The starting design was an antibody Fv directed at a bacterial reactive intermediate/imine deaminase, and it sat against a patch of the enzyme's surface loops. All structures and effects described here came from computational prediction and carry no experimental confirmation.

Target sequence: MVAGELVFTSGQIGIDPKTSEMVEGGFEAQAEQVLRNLAAVLEAAGSDMSQVLKTTVFLADMDDFNKMNEIYRRHFKEDPPARSTVQVARLPRNARIEIEAVALVRK

Starting design: VH: QVQLVQSGAEVKKPGASVKVSCKASGYTLDNSYINWVRQAPGQGLEWMGLIDTFFGTTNYAQKLQGRVTMTTDTSTSTAYMELRSLRSDDTAVYYCARRPANSSRYYWGQGTLVTVSS VL: DIQMTQSPSSLSASVGDRVTITCKASQNIDTVLGWYQQKPGKAPKRLIYSNKPTDSGVPSRFSGSGSGTEFTLTISNLQPEDFATYYCQQGYTYPKTFGQGTKLEIK

Backbone model:
């Protein structure tokens, strides 16, 4: 959704857009795919990962926090957005991770 | 212990239909991808299609489109593959294979021999 | 459809040997390739998913490599139980096509 100069993404889970299947490989594979999906949605809306202001990270298990952090840093290197990370009771399809973002439209 | 138990061997005539069952033991079938794979005698593996048990959506190999239906019954934890208008080249061992959507595990049934002969 | 071509079609080797099996895809499948082992009269067993990670309980002597269109399964220090037929399968797009198989026999 684009509202004025802002883009609001839906929550992204680790679905491969080519097959529409959840990726194999557990938390790490899902987190990588989530961040790739987020980047793709932002690009389609006239934004990109460098324009992200805020992320919300939903984890199925907070014990995955360190793994999440390692992968997340590779996708948000300089001037990372504000971030909230919470553990939830359950995610769609029993996913291990879901991320949503608010970003600026470029220019 | 996880098992997928398939229905027994069947002998069919050309033009008939067959419905092979695949029952999960120790697991529910919800939130899984159930693949069906067949193997003609002395031949390699052929992917037939799958059903996504979460959405109920299916994807079939194009050569089988129109002749195959894949379904599930979540109350009995059973998946089904029906192949219609059988031909002699449909003679094969039919396998179900389950991939839970949130796992890297992959479980196979024992196989079901379907023989199509006049 | 993506065609998967394995080489060789058959292979003879001795216990303790190192062997390689190659799988070529007719188009780029990234790393979305699985390797399967099948013994006579038995259902297949997945060894490797997404090119490199091994399934639970698979010995470390099995390894995958490659990307894009060319992939290799390497079996080091062959054991008697490794004599079987091996298949690759792409999971990049539907239909999820298999290679034609490679039969590994004891010399």
């Amino acid at each position: 959704m684009v509202a004025g100069e802002l883009v609001f993404t839906s929550g992204q889970i680790g679905i491969d857009p080519k097959t529409s299947e959840m990726v194999e490989g557990g938390f790490e594979a899902q987190a990588e795919q989530v961040l790739r999906n987020l980047a793709a949605v932002l690009e389609a809306a006239g934004s990109d990962m460098s324009q992200v202001l805020k992320t919300t990270v939903f984890l199925a298990d907070m014990d995955d926090f360190n793994k999440m952090n390692e992968i997340y840093r590779r996708h948000f290197k300089e001037d990372p957005p504000a971030r909230s990370t919470v553990q939830v009771a359950r995610l769609p399809r029993n996913a291990r991770i879901e991320i949503e973002a608010v970003a600026l439209v470029r220019k | 212990q996880v098992q997928l138990v398939q229905s027994g061997a069947e002998v069919k005539k050309p033009g008939a239909s067959v419905k092979v069952s695949c029952k999960a033991s120790g697991y529910t079938l919800d939130n899984s991808y159930i693949n069906w794979v067949r193997q003609a005698p002395g031949q390699g593996l052929e992917w037939m299609g799958l059903i996504d048990t979460f959405f109920g959506t299916t994807n079939y190999a194009q050569k089988l489109q129109g002749r195959v239906t894949m379904t599930t019954d979540t109350s009995t934890s059973t998946a089904y593959m029906e192949l219609r208008s059988l031909r002699s080249d449909d003679t094969a061992v039919y396998y179900c294979a389950r991939r839970p959507a949130n796992s890297s595990r992959y479980y196979w049934g024992q196989g079901t021999l379907v023989t199509v002969s006049s | 459809d993506i065609q998967m071509t394995q080489s060789p079609s058959s292979l003879s080797a001795s216990v303790g040997d190192r062997v390689t099996i190659t799988c070529k895809a007719s188009q780029n499948i990234d790393t979305v390739l699985g390797w399967y082992q099948q013994k006579p009269g038995k259902a297949p067993k997945r060894l490797i998913y997404s090119n490199k990670p091994t399934d639970s309980g698979v010995p470390s002597r099995f390894s995958g490599s490659g990307s894009g269109t060319e992939f290799t399964l390497t079996i080091s220090n062959l054991q008697p139980e490794d004599f079987a037929t091996y298949y690759c399968q792409q999971g990049y797009t539907y239909p999820k096509t298999f290679g034609q198989g490679t039969k590994l026999e004891i010399k």

Residues are numbered sequentially along each chain, not by an antibody convention. Heavy-chain Asn31, Tyr33, Asp52, Phe54 and Phe55 surrounded target Arg93, with Asp52 supplying a salt bridge. The heavy-chain CDR-H3 loop reached from target Glu21, Met22 and Glu24 across to Gln30 and Asn94. Light-chain Lys96 and Arg46 paired with target Glu21 and Glu24, respectively, while light-chain tyrosines lined the stretch from Lys18 to Gly25.

## Trial 1: Heavy-chain R99L

Heavy-chain Arg99, in CDR-H3, formed salt bridges with target Glu21 and Glu24, lay against Glu24 and hydrogen-bonded to the Met22 backbone. Its replacement by leucine appeared detrimental to predicted binding. The variant could not be placed reliably on the target. Leucine offers neither charge nor side-chain hydrogen bonds, so it probably left the glutamates poorly compensated.

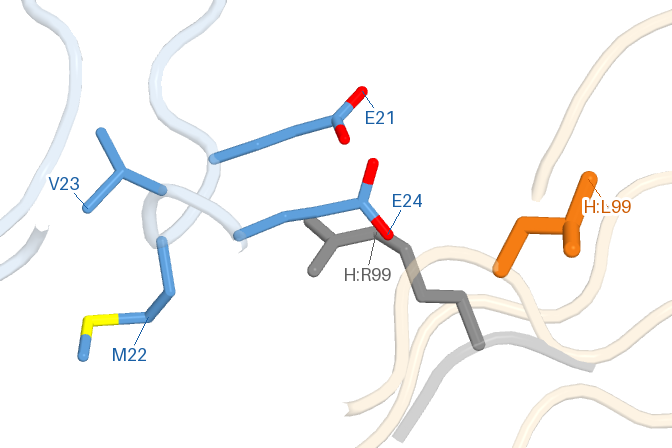
Heavy-chain R99L is laid onto the earlier pose near target Glu21, Met22 and Glu24, with the old side chain gray, the new one orange and target residues blue. Each close-up shows one of several predicted models, with close polar atoms joined by dashes; the description keeps to bonds found in a majority of the models.

## Trial 2: Heavy-chain R99H

Histidine was next to replace heavy-chain Arg99, the partner of target Glu21, Met22 and Glu24. With R99H, modelled binding suffered. Again no dependable pose emerged. Histidine can donate hydrogen bonds but is shorter and mostly neutral, which suggested that the site needed arginine's reach and positive charge beyond mere polarity.

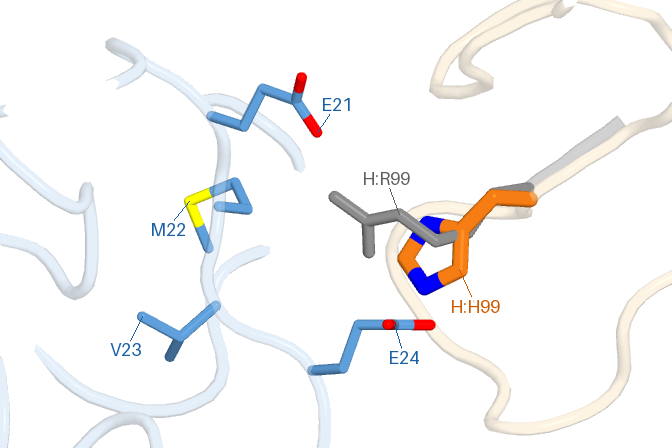
Heavy-chain R99H is overlaid on the earlier pose beside target Glu21, Met22 and Glu24.

## Trial 3: Heavy-chain N102D

Heavy-chain Asn102, in CDR-H3, rested on target Asn94 and hydrogen-bonded to its backbone and to Gln30. The N102D variant came out ahead of the running best in the prediction and was carried forward.

Asp102 gave up the Gln30 bond but stayed against Asn94, now bonding to its side chain. Elsewhere, heavy-chain Tyr33 settled against target Arg93, heavy-chain Phe55 lost that contact, and heavy-chain Ser104 gained a hydrogen bond to the target Gly25 backbone. A carboxylate accepts hydrogen bonds well and may have suited the positive surroundings of Arg93, though the wider adjustment could also explain the gain.

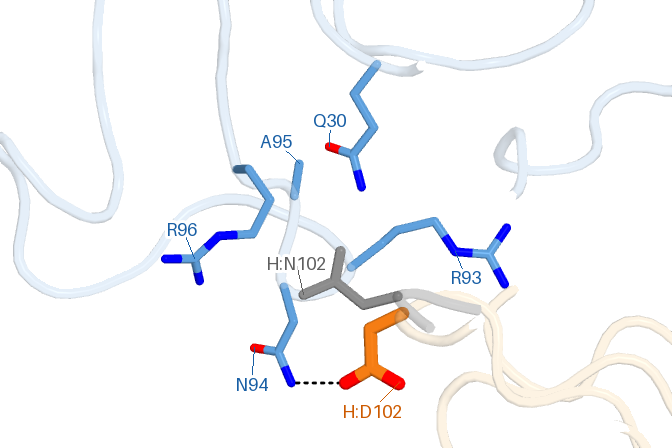
Heavy-chain N102D is shown with target Gln30, Arg93, Asn94 and Arg96.

## Trial 4: Heavy-chain A101S

Heavy-chain Ala101 pressed its methyl group against target Met22. Under A101S, the computed affinity moved sharply downward. The binding geometry became uncertain. Serine adds only a hydroxyl, but burying that group against a nonpolar methionine without a hydrogen-bond partner would probably be costly.

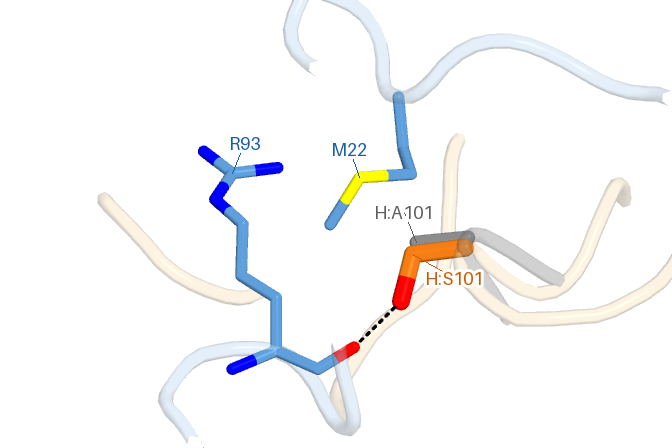
Heavy-chain A101S is shown near target Met22 and Arg93.

## Trial 5: Heavy-chain S104D

Heavy-chain Ser104, in CDR-H3, hydrogen-bonded to the backbone of target Gly25. S104D rendered the binder neither more nor less potent in the model, and it was not kept. Aspartate preserved the backbone bond and added contact with target Glu24, but brought like charges together. The extra contact and the repulsion may have cancelled.

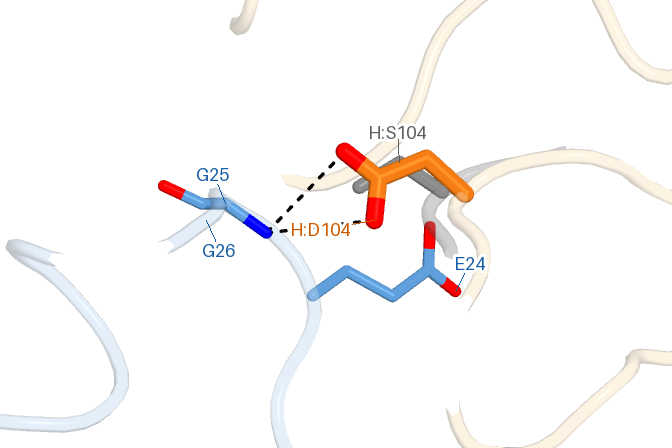
Heavy-chain S104D is shown beside target Glu24, Gly25 and Gly26.

## Trial 6: Heavy-chain D102N and S104T, light-chain G91S

Heavy-chain Asp102 bonded to target Asn94, heavy-chain Ser104 bonded to the Gly25 backbone, and light-chain Gly91 only grazed Thr19. Under D102N, S104T and G91S together, predicted binding was much worse. No trustworthy arrangement was found. Restoring asparagine undid an earlier gain, and threonine's branch might have crowded the Gly25 contact, but the individual shares could not be separated.

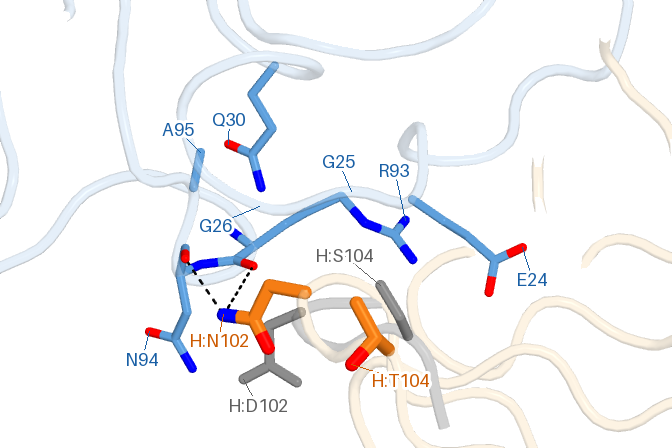
Heavy-chain D102N and S104T are shown with target Glu24, Gly25, Gln30 and Asn94.

## Trial 7: Heavy-chain S104T, light-chain Y49R and Y94G

Besides the bond from heavy-chain Ser104 to target Gly25, this trial involved light-chain Tyr49, a framework residue lying over Glu24 and Gly25, and light-chain Tyr94, which touched Thr19 and hydrogen-bonded to its backbone and to Glu21. The combination of S104T, Y49R and Y94G appeared highly detrimental to computed binding. Its pose was unresolved. Stripping away the Tyr94 side chain was a plausible cause, although S104T had now featured in two large losses and Y49R could also have contributed.

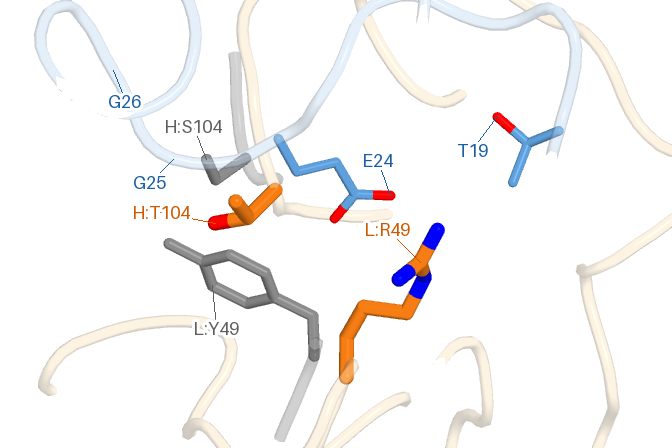
Light-chain Y49R and heavy-chain S104T are shown near target Thr19, Glu24 and Gly25.

## Trial 8: Heavy-chain Y33Q, light-chain Y49F and Y92K

Heavy-chain Tyr33, in CDR-H1, lay against target Glu21 and Arg93 and hydrogen-bonded to Arg93 and the Met22 backbone. Light-chain Tyr49 covered target Glu24 and Gly25, and light-chain Tyr92 leaned on Lys18. With Y33Q, Y49F and Y92K, modelled binding suffered severely. The complex had no convincing geometry. Y33Q removed a ring spanning two target loops, Y92K risked repulsion from Lys18, and Y49F removed only a hydroxyl, but none was isolated.

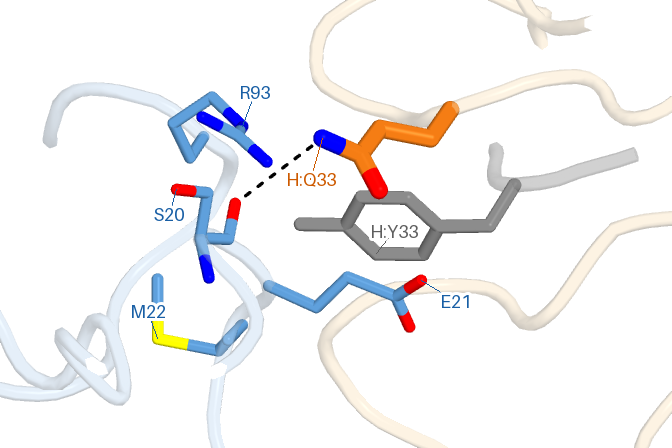
Heavy-chain Y33Q is shown among target Ser20, Glu21, Met22 and Arg93.

## Trial 9: Heavy-chain F54M, S104D and R105K

In the heavy chain, Phe54 of CDR-H2 rested on target Arg93, Ser104 bonded to the Gly25 backbone, and Arg105 had no persistent target contact. Tested together, F54M, S104D and R105K were predicted to come out ahead of the running best, and all were carried forward.

Met54 stayed against Arg93. Asp104 kept the Gly25 bond and again lay against the like-charged Glu24, while Lys105 made no lasting contact. Since S104D alone had been neutral, the gain presumably involved the other replacements or their interplay. Flexible methionine might have fitted the arginine better, but the contacts did not settle this.

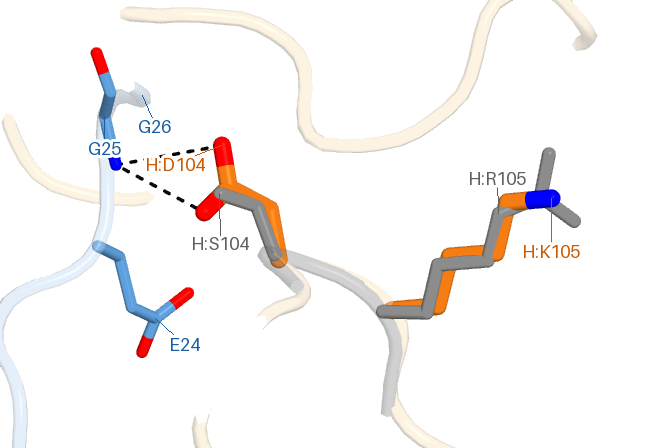
Heavy-chain S104D and R105K are shown near target Glu24, Gly25 and Gly26.

## Trial 10: Light-chain Y49V

Light-chain Tyr49 by now lay against target Glu24 alone. Under Y49V, the predicted affinity scarcely moved, and tyrosine was retained. Valine still touched Glu24, suggesting that modest nonpolar contact sufficed here without a ring or hydroxyl.

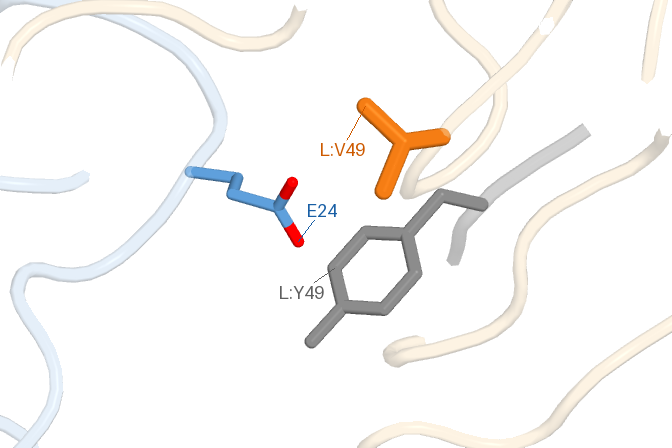
Light-chain Y49V is shown next to target Glu24.

## Trial 11: Light-chain P53R

Light-chain Pro53, in CDR-L2, had no regular contact with the target. P53R rendered the binder more potent by prediction and joined the running best. Arginine reached target Gly25, lying against it and hydrogen-bonding to its backbone. Glycine leaves the main chain exposed, so a long hydrogen-bond donor probably gained an extra hold there. Removing proline may also have relaxed the binder's loop.

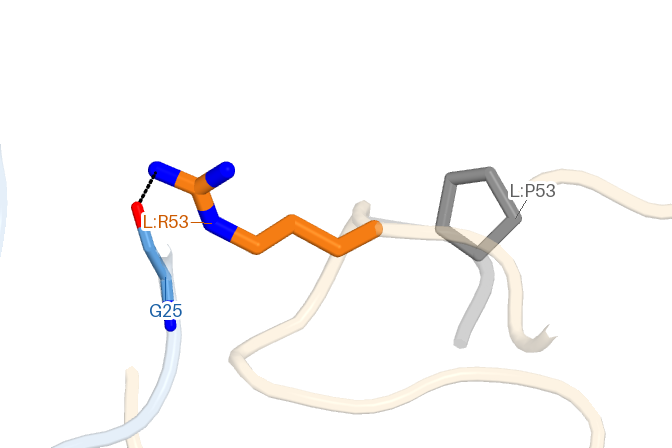
Light-chain P53R is shown with target Gly25.

## Trial 12: Light-chain G91M

Light-chain Gly91, in CDR-L3, made only glancing contact with target Thr19. Under G91M, computed binding was essentially unaffected, and glycine stayed. Methionine likewise just brushed Thr19, so the position seemed to have room for a side chain but little to offer one.

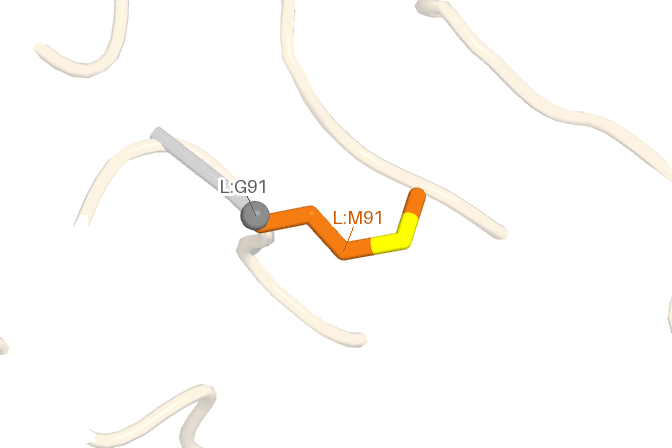
Light-chain G91M is shown with no target residue near enough to be drawn.

## Trial 13: Heavy-chain M54Y

Heavy-chain Met54 lay along target Arg93. M54Y appeared inconsequential for predicted binding and was not adopted. Tyrosine made the same contact without adding a hydrogen bond. Phenylalanine, methionine and tyrosine had all covered Arg93, which pointed to a tolerant position and weakened the idea that methionine's flexibility explained the gain in trial 9.

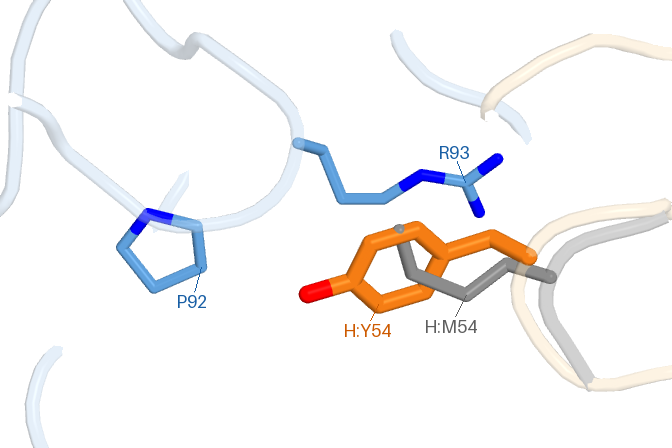
Heavy-chain M54Y is shown beside target Pro92 and Arg93.

## Trial 14: Heavy-chain N31Q

Heavy-chain Asn31, in CDR-H1, nestled against target Arg93 and hydrogen-bonded to both its backbone and its side chain. On lengthening it to glutamine, modelled binding suffered greatly. The variant had no well-defined placement. Glutamine carries the same amide one methylene farther out, so the original bonds probably depended on exact reach.

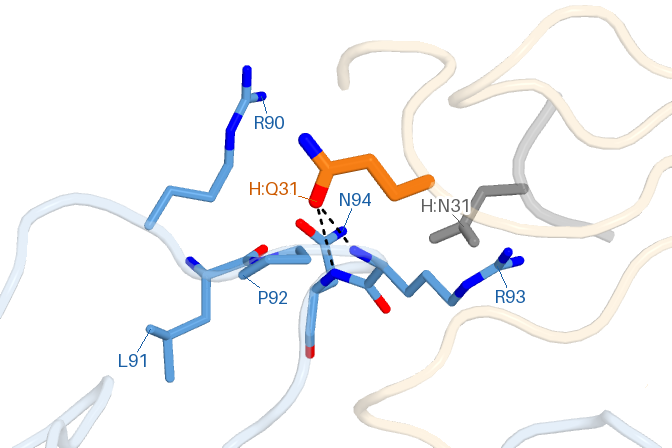
Heavy-chain N31Q is shown along the target stretch from Arg90 to Asn94.

## Trial 15: Heavy-chain Y33M

Heavy-chain Tyr33 lay against target Glu21 and Arg93 and bonded to the Met22 backbone. The Y33M variant came out far behind the running best in the prediction. Its position on the target was indeterminate. Methionine supplies bulk but lacks the flat ring and hydroxyl that probably tied the two target loops to the binder. This was consistent with Y33Q having contributed to the loss in trial 8.

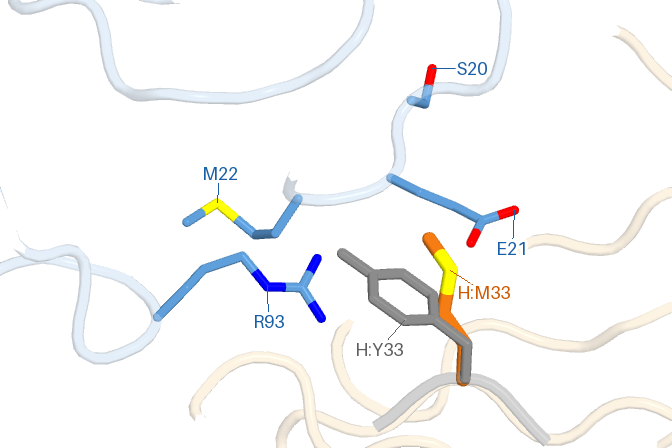
Heavy-chain Y33M is superimposed on the earlier pose near target Glu21, Met22 and Arg93.

## Trial 16: Heavy-chain A101I

Heavy-chain Ala101 still sat against target Met22. Under A101I, the expected affinity moved steeply downward. No credible pose resulted. Isoleucine is nonpolar but bulky and branched, and together with the serine result this suggested a tight space that admitted little beyond a methyl group.

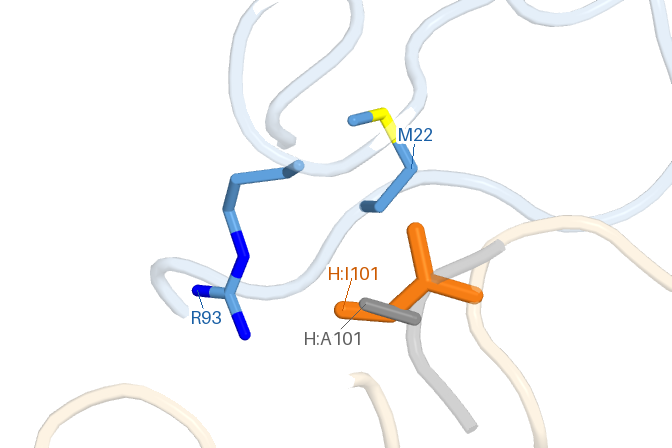
Heavy-chain A101I is shown with target Met22 and Arg93.

## Trial 17: Heavy-chain D104S and K105R, light-chain R53P

Heavy-chain Asp104 touched target Glu24 and bonded to the Gly25 backbone, heavy-chain Lys105 skimmed Glu24, and light-chain Arg53 touched and bonded to Gly25. Reverting them through D104S, K105R and R53P rendered the binder less potent in the model.

Ser104 kept the Gly25 bond but left Glu24, and Arg105 only skimmed that glutamate. Pro53 lost hold of Gly25, although light-chain Tyr49 regained contact with it. The loss of Arg53 was the likeliest reason, given its isolated benefit in trial 11, but the heavy-chain reversions may have contributed.

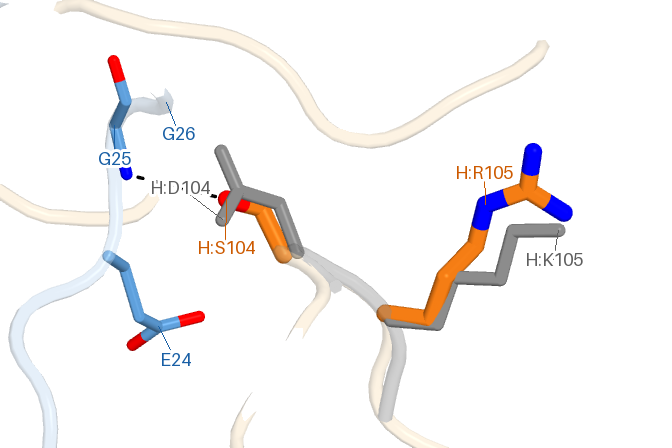
Heavy-chain D104S and K105R are shown near target Glu24, Gly25 and Gly26.

## The final design

The best design overall was the one reached in trial 11, carrying heavy-chain F54M, N102D, S104D and R105K with light-chain P53R. Its predicted binding was far better than that of the start, with moderate confidence in the modelled interface.

Final design: VH: QVQLVQSGAEVKKPGASVKVSCKASGYTLDNSYINWVRQAPGQGLEWMGLIDTMFGTTNYAQKLQGRVTMTTDTSTSTAYMELRSLRSDDTAVYYCARRPADSDKYYWGQGTLVTVSS VL: DIQMTQSPSSLSASVGDRVTITCKASQNIDTVLGWYQQKPGKAPKRLIYSNKRTDSGVPSRFSGSGSGTEFTLTISNLQPEDFATYYCQQGYTYPKTFGQGTKLEIK

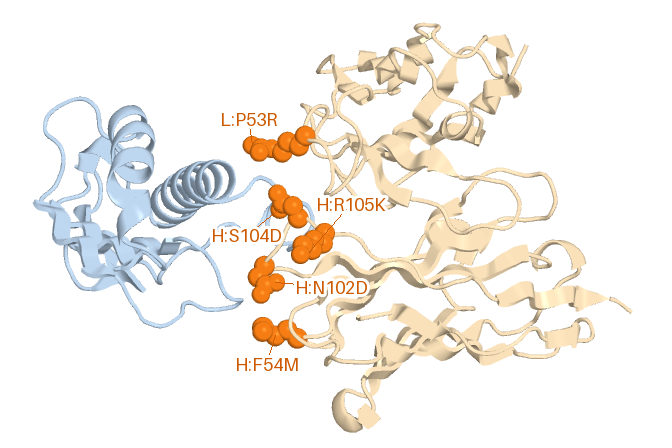
The whole final complex is shown with the target pale blue, the binder pale orange and the side chains that differ from the start as orange spheres.

## What the target wanted

The predictions favored a binder that held two loop regions at once. At target Glu21 and Glu24, they favored the long positive side chain of heavy-chain Arg99, accompanied by light-chain Arg46 and Lys96, which were never varied. Target Met22 was best met by a small nonpolar residue, heavy-chain Ala101. Around target Arg93, the preferred arrangement had the short amide of heavy-chain Asn31 and the ring of Tyr33, alongside the untested Asp52 salt bridge, while heavy-chain position 54 accepted methionine or tyrosine about equally.

At the margins, the predictions favored aspartate at heavy-chain position 102 against target Asn94, and arginine at light-chain position 53 against the exposed Gly25 backbone. Heavy-chain position 104 accepted serine or aspartate, light-chain position 49 tolerated valine, and light-chain position 91 tolerated methionine. Light-chain Tyr92 and Tyr94 seemed prudent to keep, though they were changed only in combinations.

The changes to avoid, by these predictions, were in the heavy chain: removing the charge of Arg99, adding polarity or bulk at Ala101, lengthening Asn31 and giving up the tyrosine at position 33.